# Fitting a nanobody to a helical face of ParE

How do you grip a surface where greasy side chains sit among charges of both signs? Covering the greasy ones is favorable, but taking water from a charge is costly unless it finds a partner. That is the problem posed by our target, the plasmid stabilization system protein ParE from Bacteroidota. Every structure and every verdict on binding here is computed, not measured.

The target: MEVKVLWSDTALGQLEDIYSYYKEKASPTVARKIVKKLIEVSLILESNPMVGVLEPLLKGRVYGKEYRFLVEKNYKIIYCFNANIVEVMAVFDARQNPEKLKALTD

The starting nanobody: QVQLVESGGGLVQAGGSLRLSCAASGSISRIKAMGWYRQAPGKQRELVAAIDSDGDTDYGDFVKGRFTISRGNAKNTVYLQMNSLSVEDTAVYYCAAGLSEIGWFLPDYWGQGTQVTVSS

Predicted structure:
């Protein structure tokens, strides 16, 4: 099965924000390590797109669409899978207010 | 749009050295990172080296100090100096460029690749 993993503009922006935060607060090396790991974890979806846990806050919010997530340290990687395409919709610190996830479905 | 042209590949004996070059042209003012990836037969494409607009570099773990990425005077050219080559370094080497700070890992543009073959 050939599954492509794509990143939404929202998720790309969140990766860039994570990179910029750690580049400033720690170092470019730390920032790259964190972003690299988040991208590597998402690549698991190329071979196993259904591995993520269903996201309960988004269940049933868009007809025909189920949101799933992977966890890497403090981060949730939110994605959906349809027609052999995985789209990463968001990457965010799981310690933040989870109600902000509902904006993905607006 | 950005075009990337690699040169400097070829055949080299184990223990030898090779220098790859990549020239970027087109809409180059927006490039924030450039680098090199490689793909050996039967393997996934992997990061070799990258350099950003601030001059910060990163290398793949397998490099182990043998390779050095650098930028040319015009800032639109990157070089990869490869020393102490072994047969395991045989691959197609691709130049890559990114338009964002995370372009180290999600490049927007790719070259056509240059073959490096290390003989024992």
């Amino acid at each position: 099965m050939e599954v492509k993993v794509l990143w939404s503009d929202t998720a790309l922006g969140q990766l860039e924000d994570i990179y910029s935060y750690y580049k400033e607060k720690a170092s470019p090396t730390v920032a790259r390590k964190i972003v690299k790991k988040l991208i590597e974890v998402s690549l698991i979806l190329e071979s196993n797109p259904m591995v993520g846990v269903l996201e309960p806050l988004l269940k049933g919010r868009v007809y025909g669409k189920e949101y799933r997530f992977l966890v890497e340290k403090n981060y949730k990687i939110i994605y959906c899978f349809n027609a052999n395409i995985v789209e990463v919709m968001a990457v965010f610190d799981a310690r933040q207010n989870p109600e902000k996830l509902k904006a993905l479905t607006d | 749009q950005v075009q990337l042209v690699e040169s400097g590949g070829g055949l080299v004996q184990a223990g030898g050295s090779l220098r790859l070059s990549c020239a970027a042209s087109g809409s180059i003012s927006r490039i924030k990172a450039m680098g090199w990836y490689r793909q050996a037969p039967g393997k996934q494409r992997e990061l070799v080296a990258a350099i950003d607009s601030d001059g910060d570099t990163d290398y793949g773990d397998f490099v182990k100090g043998r390779f050095t990425i650098s930028r040319g005077n015009a800032k639109n050219t990157v070089y990869l100096q490869m020393n102490s080559l072994s047969v395991e370094d045989t691959a197609v080497y691709y130049c890559a460029a990114g338009l964002s700070e995370i372009g180290w890992f999600l490049p927007d543009y790719w070259g056509q690749g240059t073959q490096v073959t290390v003989s024992s």

Edits are always to the nanobody, each design building on the best design so far.

## The CDR3 loop

We begin with D58Q+E101A+W104D. D58, in CDR2, and W104 lie against target R32, and E101 against target Y19. Predicted affinity falls sharply, and no reliable pose emerges. Stripping two neighbors from R32 may be costly, but we cannot separate the edits.

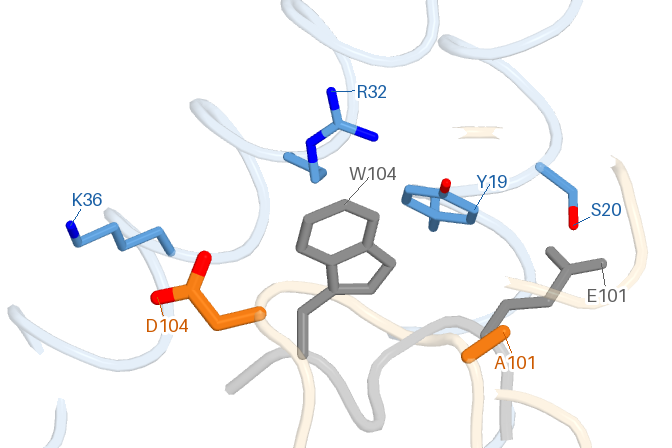
E101A+W104D near target Y19 and R32, with old side chains gray, new ones orange and target residues blue. Each close-up shows one of several predicted models, with close polar atoms joined by dashes; the discussion ignores those that don't recur across predictions.

Next is L99P+I102A+D108L. Of the old residues, only I102 makes steady contact, nestling among target L15, E16, Y19 and V35. This is a poorer predicted binder, with an uncertain placement. Alanine probably underfills that patch, though proline could also distort the loop.

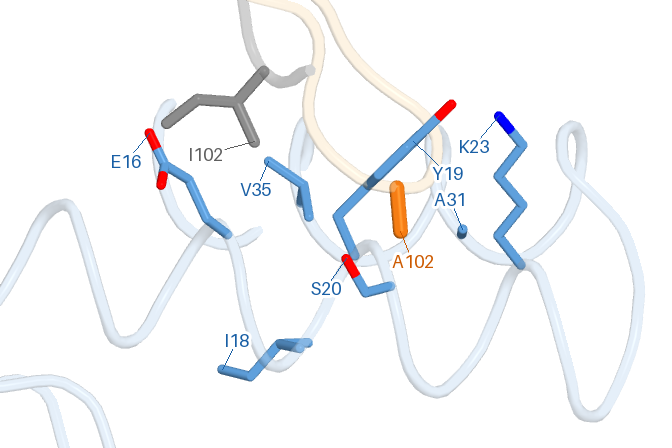
I102A laid onto the earlier pose, near target E16, Y19 and V35.

Now take S100T+W104Y+F105L. S100 hydrogen-bonds to target E16, W104 rests on target R32, and F105 spans target R32, K36 and I39. Predicted affinity rises, and we keep all three edits. T100 retains the hydrogen bond, Y104 only grazes R32 and K36, and L105 covers K36 and I39. The backbone of binder T57 gains a hydrogen bond to R32, so perhaps smaller side chains let that arginine settle against CDR2.

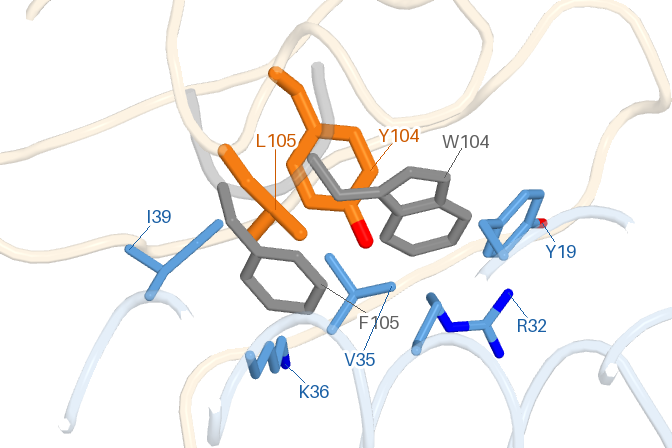
W104Y+F105L beside target R32, K36 and I39.

T100E+Y104W replaces the threonine bonded to target E16 and the tyrosine brushing target R32 and K36. The pair is predicted to be very harmful. There is no dependable structure, but repulsion between the new glutamate and E16 is a reasonable suspect.

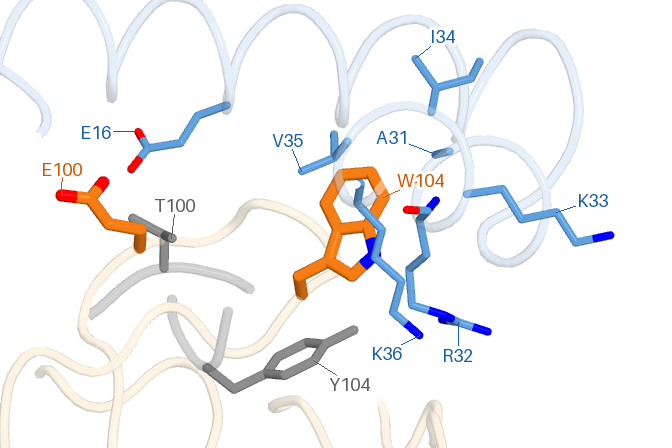
T100E+Y104W laid onto the earlier pose, near target E16, R32 and K36.

What about E101L alone? In the best design so far, E101 forms a salt bridge with target K23. The edit is predicted to boost binding, and it stays. Leucine lies against target E16 and Y19, and its backbone hydrogen-bonds to E16. Binder D58 also gains a salt bridge to target R32, and binder I102 reaches target V35. A nonpolar side chain plausibly suits the tyrosine ring while removing an acid from beside E16.

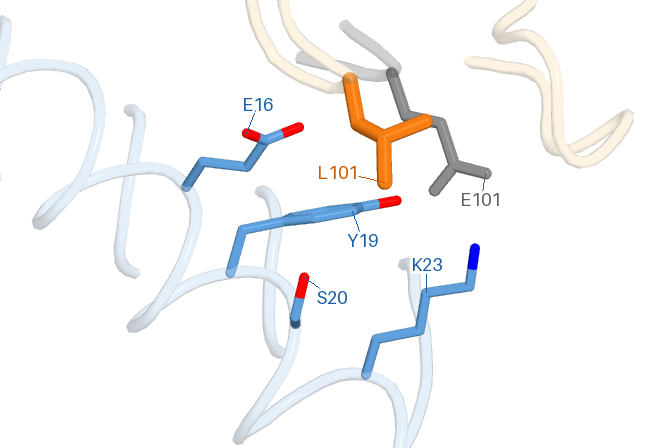
E101L among target E16, Y19, S20 and K23.

T100D+L105F changes the threonine touching target E16 and the leucine covering target K36 and I39. We get a much poorer predicted binder, whose pose is unresolved. Aspartate may repel E16, although the returning phenylalanine could share the blame.

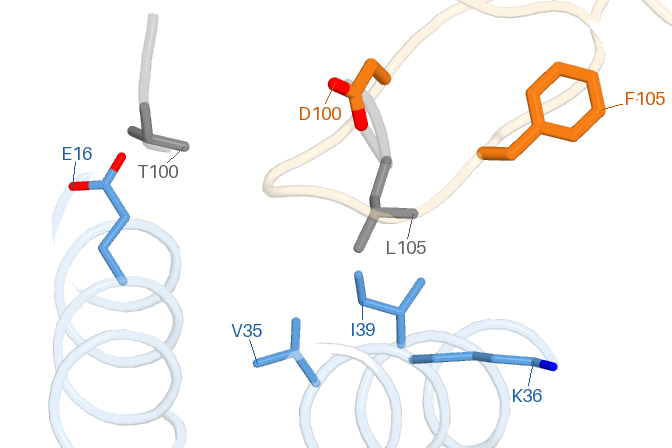
T100D+L105F near target E16, K36 and I39.

## Across CDR2 and CDR3

D54Y puts an aromatic ring in place of an aspartate that pairs with target K23. Predicted affinity falls. The tyrosine hardly reaches the lysine, so it seems to give up a salt bridge for very little packing.

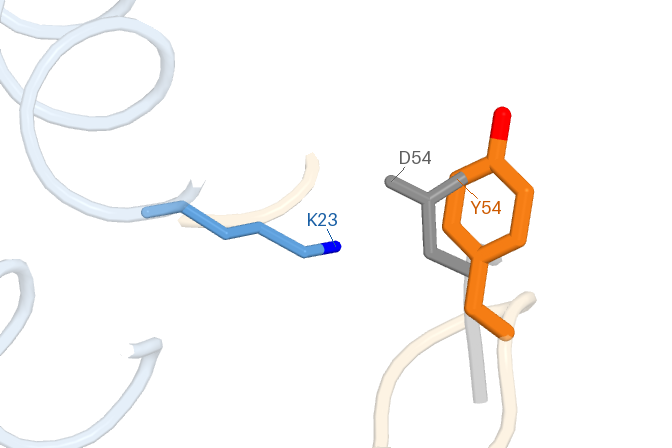
D54Y beside target K23.

Consider T100K+I102Y. T100 touches target E16, while I102 occupies the patch of target L15, E16, Y19 and V35. This combination is predicted to be strongly deleterious, and the nanobody cannot be placed with confidence. Lysine might complement E16 in charge, but either new side chain could be too large for its site.

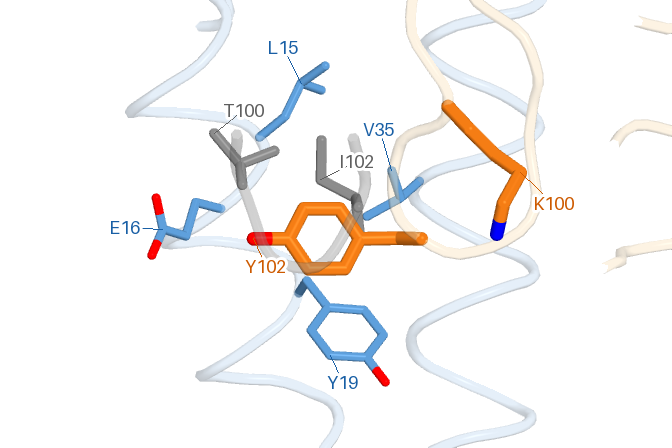
T100K+I102Y near target L15, E16, Y19 and V35.

T57S+L101F+Y104D alters a threonine whose backbone bonds to target R32, the leucine on target E16 and Y19, and the tyrosine skimming target R32 and K36. Predicted affinity falls steeply, leaving no trustworthy contacts to explain why. This is another loss involving aspartate at 104, but neither design isolates it.

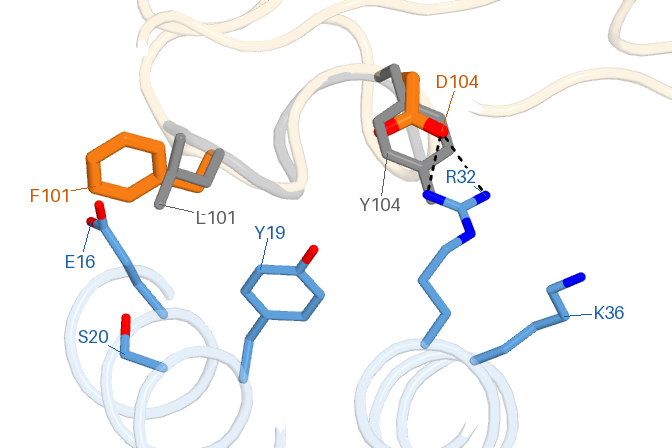
L101F+Y104D near target E16, Y19, R32 and K36.

With D54F+T100D, we replace a salt-bridge partner of target K23 and the threonine against target E16. The edits are predicted to diminish binding greatly. No clear pose results, but the design may lose an attraction and add a repulsion at once.

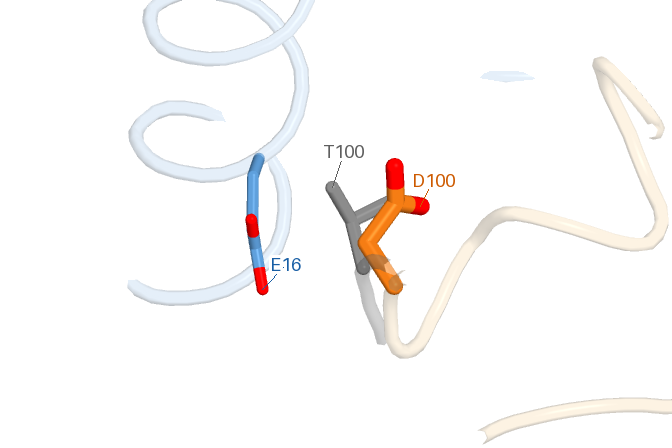
T100D beside target E16.

## CDR2 and the target's basic side chains

Now we take D58Q on its own. D58 lies along target R32 and forms salt bridges with both R32 and target K36. The edit is predicted to be highly deleterious. Glutamine still touches and hydrogen-bonds to R32, but the salt bridges disappear. Binder T57 also loses its backbone bond to R32, and binder D56 leaves target P28. Polarity apparently cannot substitute for charge here.

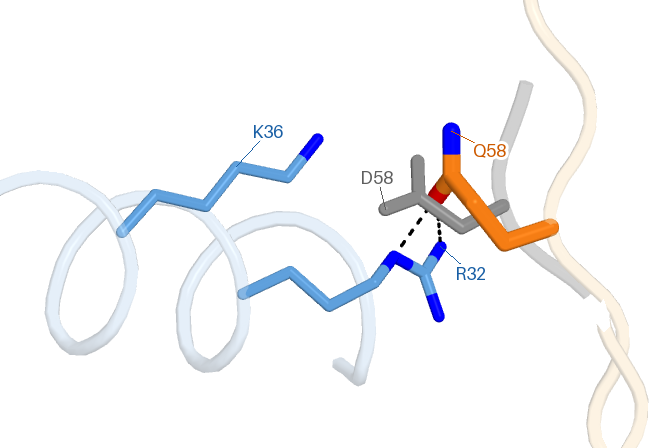
D58Q beside target R32 and K36.

Binder D56 pairs with target K23 and rests against target P28. With D56V, predicted affinity falls a long way. Valine keeps the proline contact but forms no salt bridge, and binder L101 loses its backbone bond to target E16. Nonpolar contact alone seems insufficient.

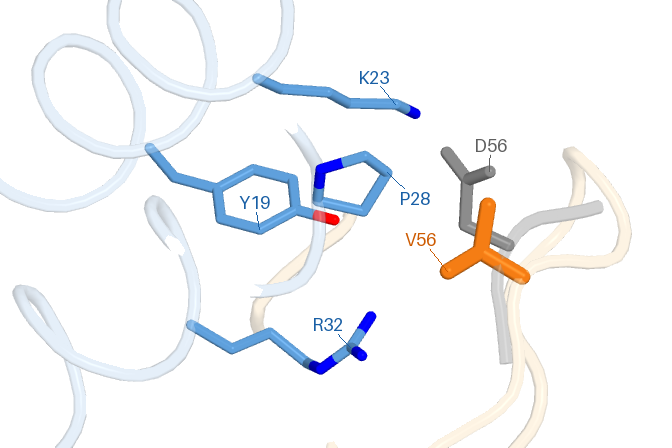
D56V near target K23 and P28.

D56Y offers a larger side chain at that same spot by target K23 and P28. This is a poorer predicted binder too, though less severely so. Tyrosine touches P28 and makes a backbone hydrogen bond to target R32, which may partly compensate. Its position no longer bridges to K23, however, and binder D58 loses its bridge to R32, as binder L101 does its bond to target E16.

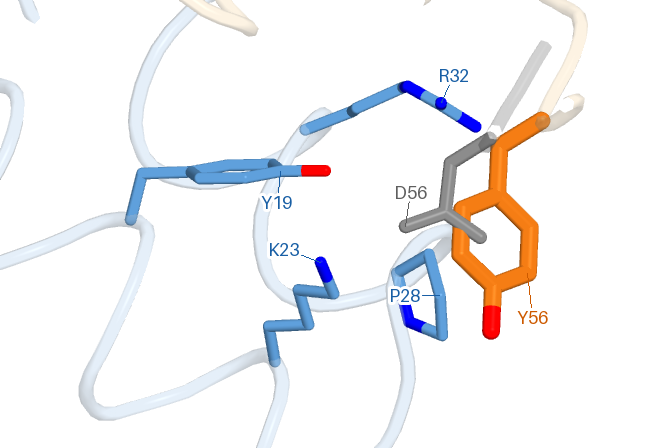
D56Y among target Y19, K23, P28 and R32.

Then comes D56T, a small, polar replacement for the aspartate at target K23 and P28. It is predicted to be very harmful. Threonine touches both residues, binder D52 picks up a bridge to K23, and binder L105 reaches target V35. Yet binder D58 loses its bridge to target K36, and binder T100 leaves target E16. All three replacements remove a negative charge, which this basic neighborhood probably favors.

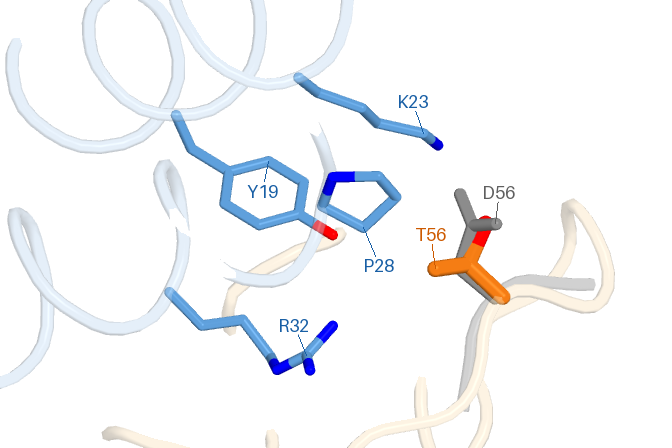
D56T near target K23, P28 and R32.

D54R+T100R puts arginines where aspartate pairs with target K23 and threonine touches target E16. Predicted affinity falls sharply. Binder R100 does bridge to E16 and touch target L12, but binder R54 brings positive charge close to K23. Packing shifts too: binder Y104 and L105 gain target R32 and V35 respectively, while binder L101 and I102 lose target Y19 and V35. Repulsion and a disturbed CDR3 may outweigh the new bridge.

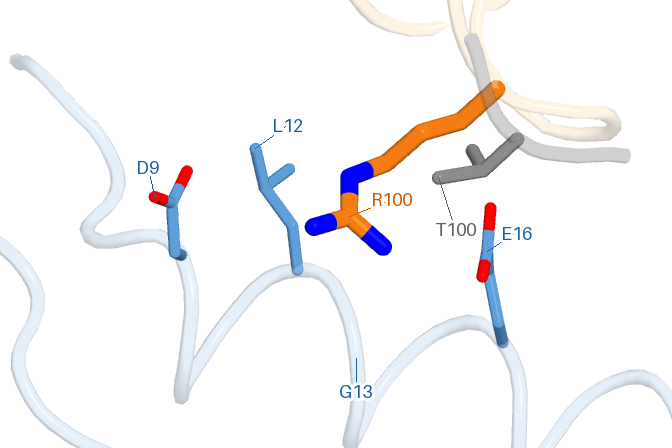
T100R near target D9, L12, G13 and E16.

In D52L+T57I, the old aspartate scarcely meets target Y19, and the threonine bonds to target R32 through its backbone. The pair is predicted to be beneficial, and we keep both edits. Leucine sits against Y19, while isoleucine preserves the backbone bond. Binder D54 and D56 gain hydrogen bonds to Y19, and D56 gives up its bridge to target K23 and settles against R32. Better enclosure of Y19 is a plausible reason, though neither edit is tested alone.

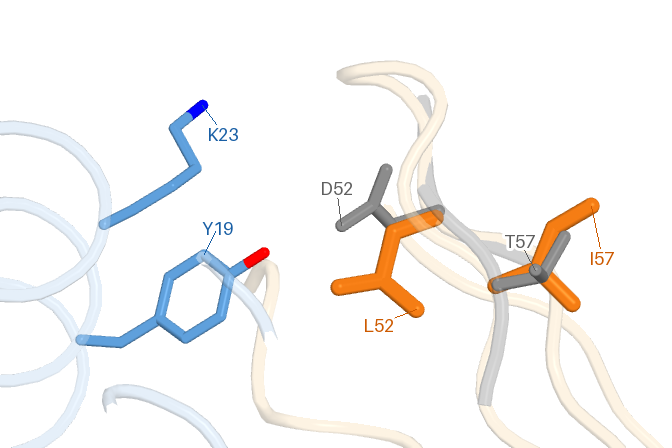
D52L+T57I with target Y19 and K23.

## The whole interface

The best design overall carries D52L+T57I+S100T+E101L+W104Y+F105L. It is a far better predicted binder than the start, with a moderately confident modelled interface.

Its sequence: QVQLVESGGGLVQAGGSLRLSCAASGSISRIKAMGWYRQAPGKQRELVAAILSDGDIDYGDFVKGRFTISRGNAKNTVYLQMNSLSVEDTAVYYCAAGLTLIGYLLPDYWGQGTQVTVSS

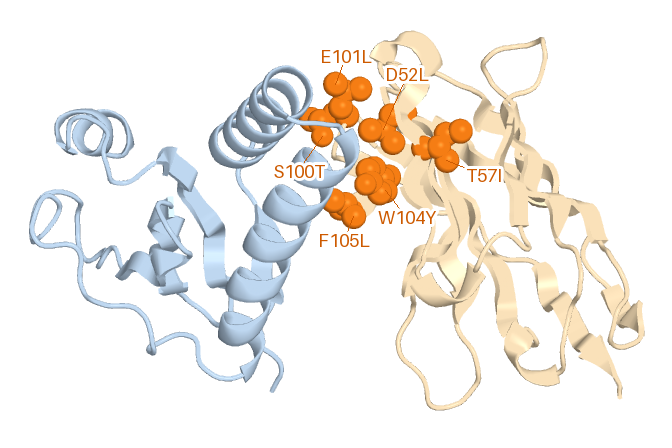
The final complex, with the target pale blue, the binder pale orange and side chains that differ from the start as orange spheres.

So what does this target want? The predictions favor aliphatic side chains on its nonpolar surfaces: binder L52 and L101 on target Y19, binder I102 among target L15, Y19 and V35, and binder L105 and L106 on target I39, with L106 also reaching target W7.

They also favor aspartates at binder positions 54, 56 and 58, facing target K23, R32 and K36, supported by a backbone bond from position 57. Target E16 is met by a salt bridge from binder K32, the backbone of binder L101, and a small, neutral threonine at 100.

They argue against removing any of those three aspartates. More tentatively, because these edits come only in combinations, they discourage charge of either sign at 100, a much smaller or larger residue at 102, and aspartate at 104.